# Nanobody edits against a HicB family antitoxin

The target is a type II toxin-antitoxin system HicB family antitoxin from Glycomyces.

Target sequence, possibly a single domain: MRYKAIAEAAPEGGWVVAVPSLKGAVTQGEDRADAEFMARDLVATILDTPVESVEITLTEVGGGGVEAVVEAWHAKEWT

Starting nanobody, numbered sequentially rather than by an antibody scheme: QVQLQESGGGLVQAGGSLRLSCAASGNTFRIRTMGWYRQAPGKERELVASITSNGRTYYADSVKGRFTISRDNAKNTVYLQMNSLKPEDTAVYYCAAAVASLGAKYGEREEFYDYWGQGTQVTVSS

The predicted pose of the binder on its target:
């Protein structure tokens, strides 16, 4: 299973990452490599699958990209 | 599944101290954030403090310098030491846990916490 993830720098240091295809999938890592690992681990946990079955394609984005994903998830709840 | 059990609440005079405990049981190895929320009567539930599995801590501005969150990984337990208590700290305090590692912004949004305790009452009298 292959998932796209977006990552942006966190104000407190490290990286925040979101997996837009999975509602609520936000986590944080200490650096870019750790952010990819944390996203992979989170997806595996959400799906209850082995971590080795999950692939992450990580894209760095400008500030506010993760919040835009969160807002998109909330918009779907109204419908 | 994970179960959270709070303890340590009660009645205390203003200026006093309390220590809350939250024991986690069940499948706890994937928990990466634990925290404390509180809800006063007629108000929305708000983050008080959180701690990640790598030791980062976050505090609400209203409690900085007075409250300290800590953890004991061997016991799967998180503590909230509350000093210099004020009447406005009166609330039901809830333990919360997330499988995600949550920073300052998303750690204060309750939608990202996966497990919740039943709450413990803290009452601070004048």
């Amino acid at each position: 299973m292959r998932y796209k993830a977006i990552a942006e720098a966190a104000p407190e240091g490290g990286w925040v990452v979101a997996v837009p295809s999975l509602k609520g999938a936000v986590t944080q890592g200490e650096d870019r490599a750790d952010a990819e690992f944390m996203a992979r681990d989170l997806v595996a946990t959400i799906l209850d699958t082995p971590v080795e079955s999950v692939e992450i394609t990580l894209t760095e984005v400008g500030g506010g990209g993760v919040e835009a994903v969160v807002e998109a998830w909330h918009a779907k709840e109204w419908t | 599944q994970v179960q959270l059990q709070e303890s340590g609440g009660g009645l205390v005079q203003a200026g006093g101290s309390l220590r809350l405990s939250c024991a986690a049981s069940g499948n706890t190895f994937r928990i990466r954030t634990m925290g404390w929320y509180r809800q006063a009567p007629g108000k929305e539930r708000e983050l008080v403090a959180s701690i990640t599995s790598n030791g980062r801590t976050y505090y609400a501005d209203s409690v900085k310098g007075r409250f300290t969150i800590s953890r004991d990984n061997a016991k799967n337990t998180v503590y909230l030491q509350m000093n210099s208590l004020k009447p406005e700290d009166t609330a039901v305090y809830y333990c919360a846990a997330a499988v995600a590692s949550l920073g300052a912004k998303y750690g204060e949004r309750e939608e990202f916490y996966d497990y919740w305790g039943q709450g413990t009452q803290v009452t601070v009298s004048s």

All structures and binding effects described here are computed, and none is measured.

## Leu102→Tyr

Binder Leu102, in CDR3, only grazes target Val26 and Gln28. Bearing Leu102→Tyr, the binder is predicted to bind far less strongly than the starting design, which serves as the baseline. The mutant has no reliable docked position, so contacts cannot explain the loss. The rigid ring may be too large here.

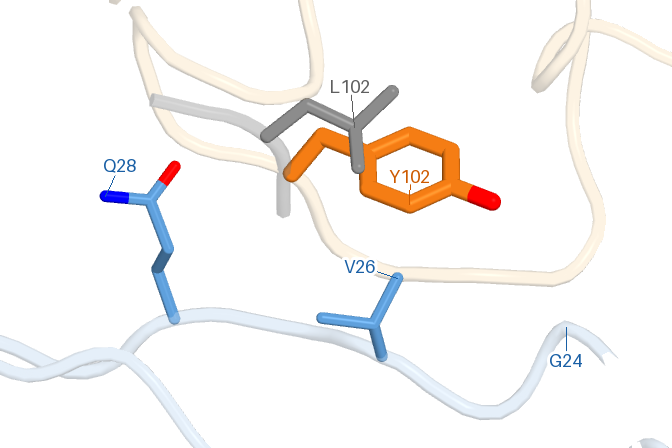
Leu102→Tyr near target Gly24, Val26 and Gln28, with the old side chain gray, the new one orange and target residues blue. The close-ups each come from a single predicted structure, whose polar contacts are dashed; some don't hold up in repeat predictions, and the text doesn't count them.

## Phe112→Tyr

Here Phe112→Tyr is examined, in a CDR3 residue that rests against target Gly24, Val26 and Val70. Predicted binding is greatly diminished. Tyrosine keeps Gly24 and Val26 but loses Val70, and binder Arg109 loses its salt bridge to target Glu67. The added hydroxyl probably fits this nonpolar patch poorly.

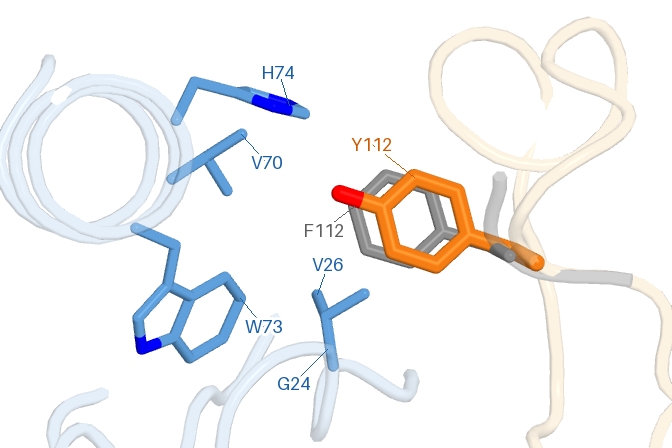
Phe112→Tyr beside target Gly24, Val26 and Val70.

## Tyr106→Arg

Binder Tyr106, in CDR3, lies among target Val16, Val26, Val66 and Val70 and hydrogen-bonds to the backbone and side chain of Glu67. In silico, the Tyr106→Arg mutant's affinity declines steeply relative to the baseline. No convincing complex forms, plausibly because a cluster of valines is a costly place for a charge.

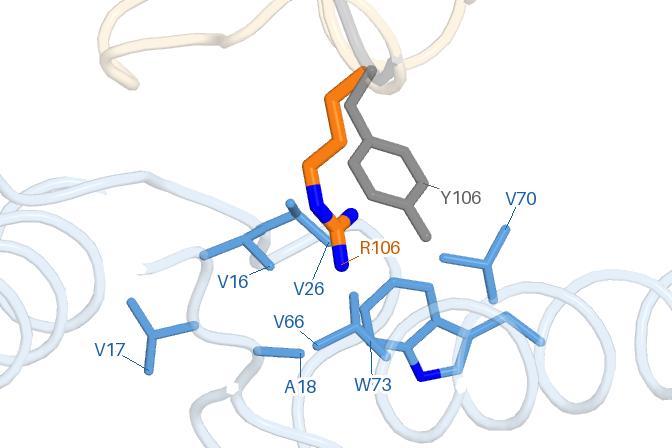
Tyr106→Arg laid onto the baseline pose, with target Val16, Val26, Val66 and Val70.

## Lys105→Tyr

Binder Lys105, in CDR3, forms a salt bridge with target Glu67. With Lys105→Tyr, the binder is expected to bind much less strongly. Tyrosine hydrogen-bonds to Glu67, while binder Tyr106 loses its bond to that side chain. A neutral hydroxyl seems a poor replacement for the charge pair.

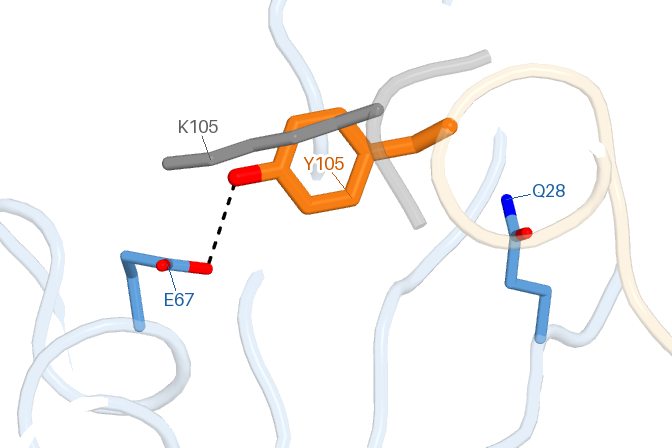
Lys105→Tyr with target Gln28 and Glu67.

## Tyr58→Thr

Tyr58→Thr alters a CDR2 residue that has no persistent target contact in this baseline. Modelled binding is diminished by the edit. Threonine makes no lasting contact either, so the contacts leave this decline unexplained.

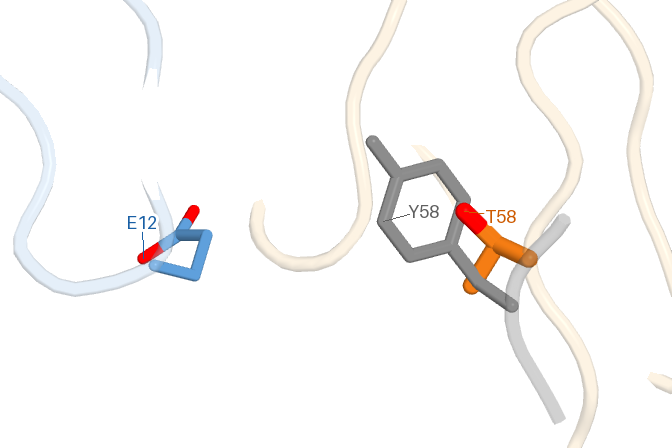
Tyr58→Thr with target Glu12.

## Arg30→His

Binder Arg30, in CDR1, lies against target Thr45 and hydrogen-bonds to it. In silico, the Arg30→His mutant's affinity improves greatly, and it becomes the baseline. Histidine still rests on Thr45, here without the hydrogen bond, so no added contact accounts for the gain. A compact ring may be cheaper to hold in place than a long, charged chain.

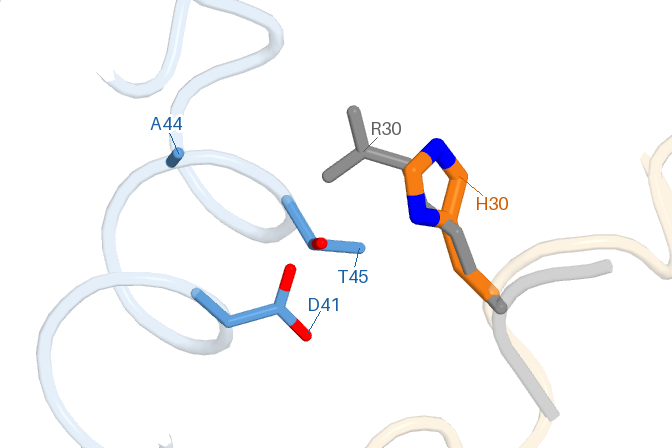
Arg30→His beside target Asp41, Ala44 and Thr45.

## Gly103→Tyr

In the His30 baseline, CDR3 Gly103 just brushes target Glu12 and Gln28. Bearing Gly103→Tyr, the binder is predicted to bind far less strongly. Tyrosine leans on Gln28 and bonds to it through its own backbone, while binder Ala104 trades its hydrogen bond to Glu12 for packing. Binder Arg56 and Tyr106 lose their bonds to the backbones of target Gly13 and Glu67, respectively. The loop may need glycine's small size or flexibility.

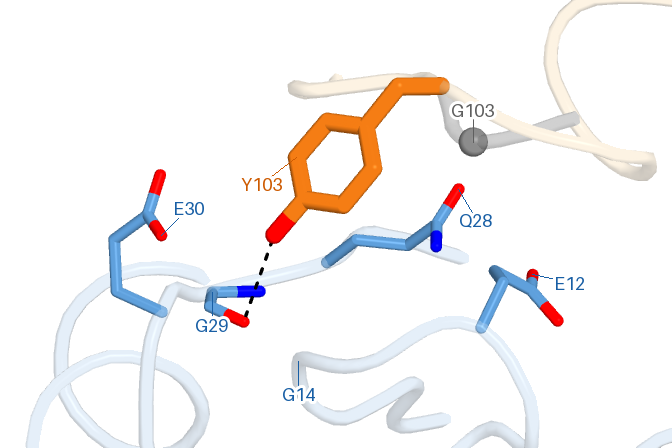
Gly103→Tyr with target Glu12, Gln28 and Glu30.

## Ser101→Arg

Here Ser101→Arg is examined, at a CDR3 position whose backbone hydrogen-bonds to target Thr27 and Gln28. Predicted binding is enhanced, and Arg101 joins His30 in the baseline. Arginine keeps those bonds and adds a salt bridge to target Asp34, packing against Met38 and a side-chain bond to the Gln28 backbone. Binder Arg56 switches from the backbone of target Gly13 to that of Glu12. Arginine's reach and positive charge probably suit this acidic region.

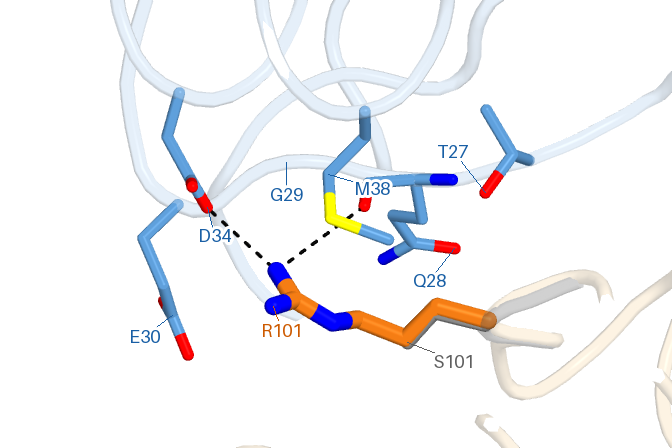
Ser101→Arg with target Thr27, Gln28, Asp34 and Met38.

## Tyr58→Leu

In the updated baseline, CDR2 Tyr58 sits against target Glu12. The Tyr58→Leu mutant's computed affinity declines. Leucine holds no steady contact with the target. Lost packing may contribute, but threonine also fares worse where that contact is absent, so the ring may additionally support the binder's own loops.

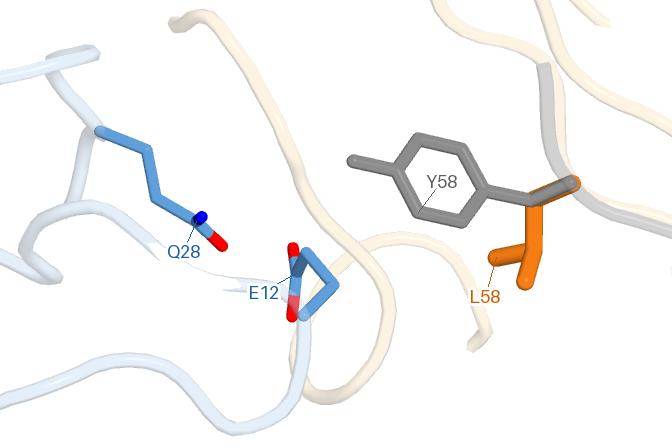
Tyr58→Leu with target Glu12 and Gln28.

## Phe112→Val

Binder Phe112 spans target Gly24, Val26 and Val70. With Phe112→Val, the binder is predicted to bind much more weakly. Valine only skims Val26. Binder Arg109 leaves target Glu67 for Val70 and Glu71, and binder Tyr106 loses target Val66 and its bond to the Glu67 side chain. Valine is nonpolar but apparently too short to cover the patch.

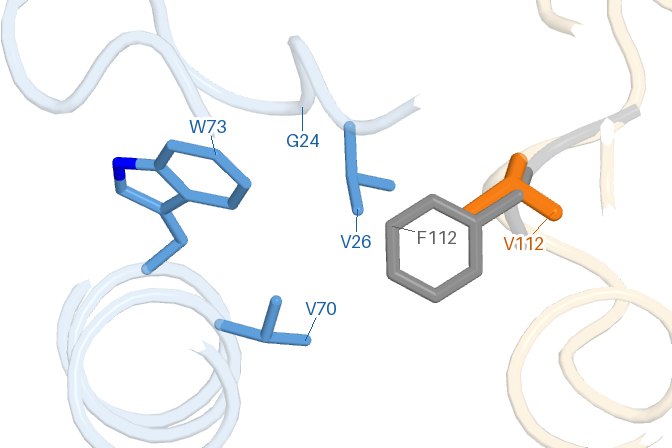
Phe112→Val beside target Gly24, Val26, Val70 and Trp73.

## Arg32→Lys

Arg32→Lys alters a CDR1 residue that touches target Met38 and forms a salt bridge with Asp41. Modelled binding is essentially unaffected, and the baseline keeps arginine. Lysine preserves both interactions, suggesting that either long, positive side chain serves.

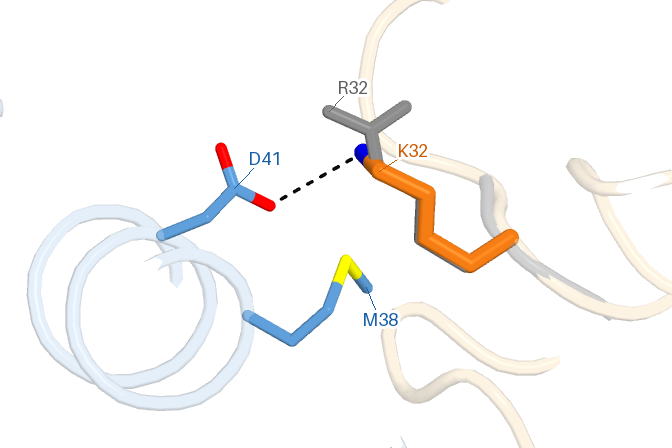
Arg32→Lys with target Met38 and Asp41.

## Arg101→Tyr

Binder Arg101 bonds to target Thr27 and Gln28, pairs with Asp34 and lies along Met38. In silico, the Arg101→Tyr mutant's affinity falls far below the baseline. Tyrosine retains the bonds made by its backbone and contacts Gln28 and Met38, but the salt bridge and side-chain hydrogen bond disappear. Binder Arg32, Asn54 and Arg56 also lose contacts with target Met38, Glu30 and Glu12, respectively. Bulk seems unable to stand in for arginine's charge.

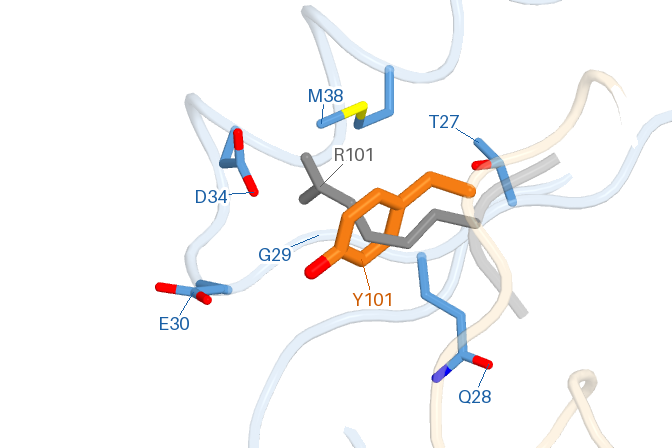
Arg101→Tyr with target Gln28, Glu30, Asp34 and Met38.

## Tyr106→His

Binder Tyr106 links the target's valine cluster to Glu67. Bearing Tyr106→His, the binder is expected to bind far less strongly. Histidine retains only target Val26, and binder Glu111 loses its hydrogen bond to target His74. The smaller, more polar ring likely neither fills the site nor reaches Glu67.

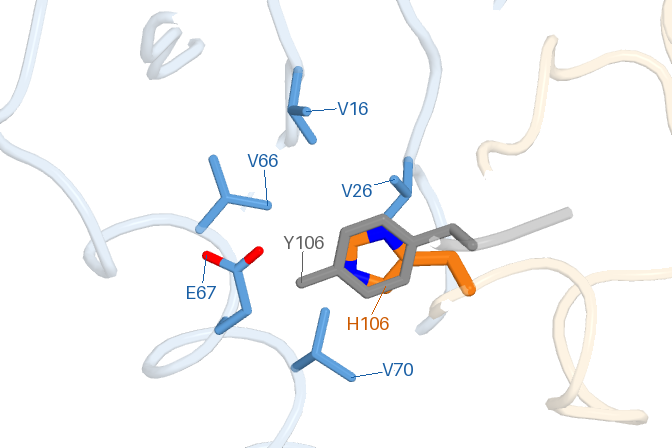
Tyr106→His among target Val16, Val26, Val66, Glu67 and Val70.

## Tyr58→Lys

Here Tyr58→Lys is examined, replacing the CDR2 ring that rests on target Glu12. Predicted binding is sharply diminished. Lysine finds no stable partner despite the nearby acids, and the binder shifts on the target. Binder Arg56 loses target Glu12 and Glu30, and binder Tyr106 loses its bond to the backbone of target Glu67. This again suggests a supporting role for the ring.

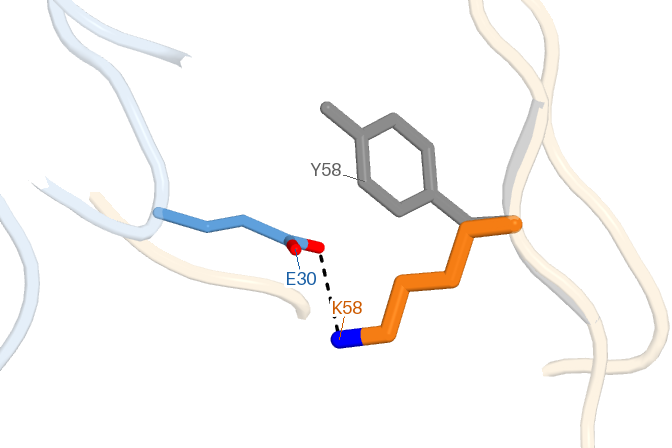
Tyr58→Lys with target Glu30, the baseline binder laid onto the mutant's pose.

## Tyr106→Lys

Binder Tyr106 offers a ring to the target's valines and hydrogen bonds to Glu67. The Tyr106→Lys mutant's computed affinity drops steeply. No dependable binding mode emerges. As with arginine, any attraction to Glu67 probably cannot repay losing the ring and placing a charge among nonpolar groups.

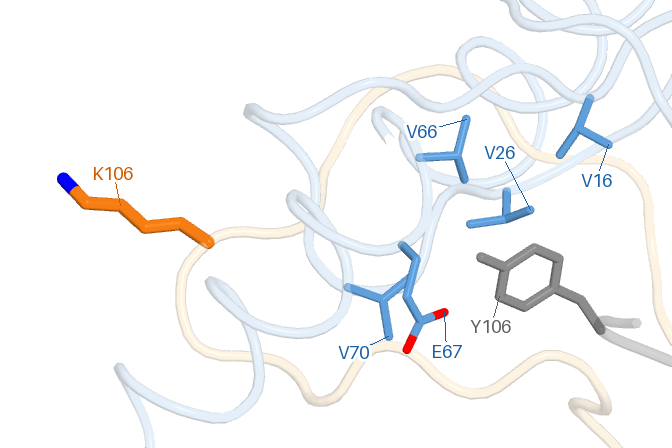
Tyr106→Lys laid onto the baseline pose, with target Val16, Val26, Val66, Glu67 and Val70.

## Glu111→Leu

Binder Glu111, in CDR3, hydrogen-bonds to target His74. With Glu111→Leu, the binder is predicted to bind much less strongly. The mutant cannot be placed on the target with confidence. Leucine cannot make that hydrogen bond, though whether this alone explains so large a loss is unclear.

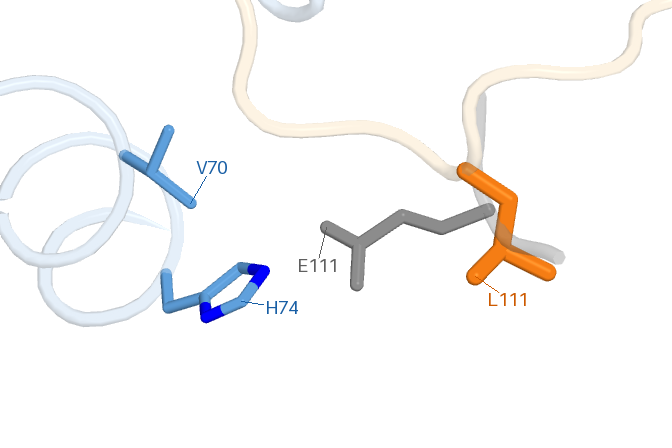
Glu111→Leu laid onto the baseline pose, with target Val70 and His74.

## Phe112→Gln

Phe112→Gln replaces the CDR3 ring over target Gly24, Val26 and Val70 with an amide. Modelled binding is greatly diminished, and the binder's placement becomes uncertain. Together with the tyrosine and valine mutants, this suggests that the patch needs a side chain both large and fully nonpolar.

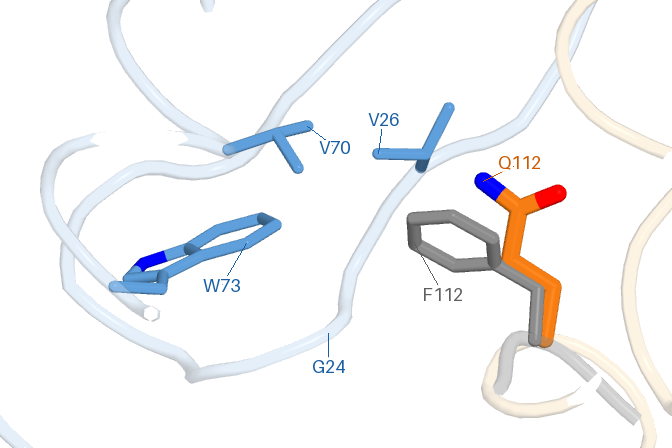
Phe112→Gln laid onto the baseline pose, with target Gly24, Val26 and Val70.

## Arg30→His with Ser101→Arg

The best design carries Arg30→His and Ser101→Arg and is predicted to bind far better than the start. In its confidently modelled interface, His30 both touches and hydrogen-bonds to target Thr45.

Final sequence: QVQLQESGGGLVQAGGSLRLSCAASGNTFHIRTMGWYRQAPGKERELVASITSNGRTYYADSVKGRFTISRDNAKNTVYLQMNSLKPEDTAVYYCAAAVARLGAKYGEREEFYDYWGQGTQVTVSS

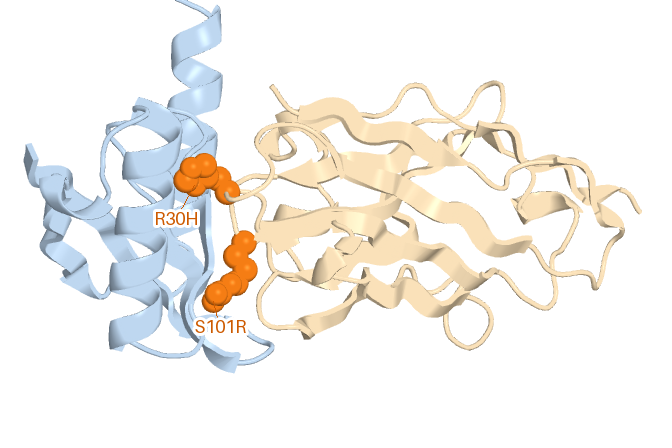
The whole final complex, with the target pale blue, the binder pale orange, and binder His30 and Arg101 as orange spheres.

The predictions favor an interface carried by CDR3, with binder Tyr106 and Phe112 covering the target's valine-rich surface. Around these rings, they favor binder Arg101 facing target Asp34, binder Lys105 facing target Glu67, and binder Glu111 bonded to target His74. In CDR1, they prefer histidine to arginine at position 30 and accept arginine or lysine at 32, opposite target Asp41. In CDR2, they favor keeping Tyr58.

The predictions argue against tyrosine at binder positions 101, 102, 103 and 105, against smaller, more polar or charged replacements for Tyr106, and against shrinking Phe112 or making it polar. Positive charge appears useful where it reaches a specific acidic partner without displacing a well-fitted ring.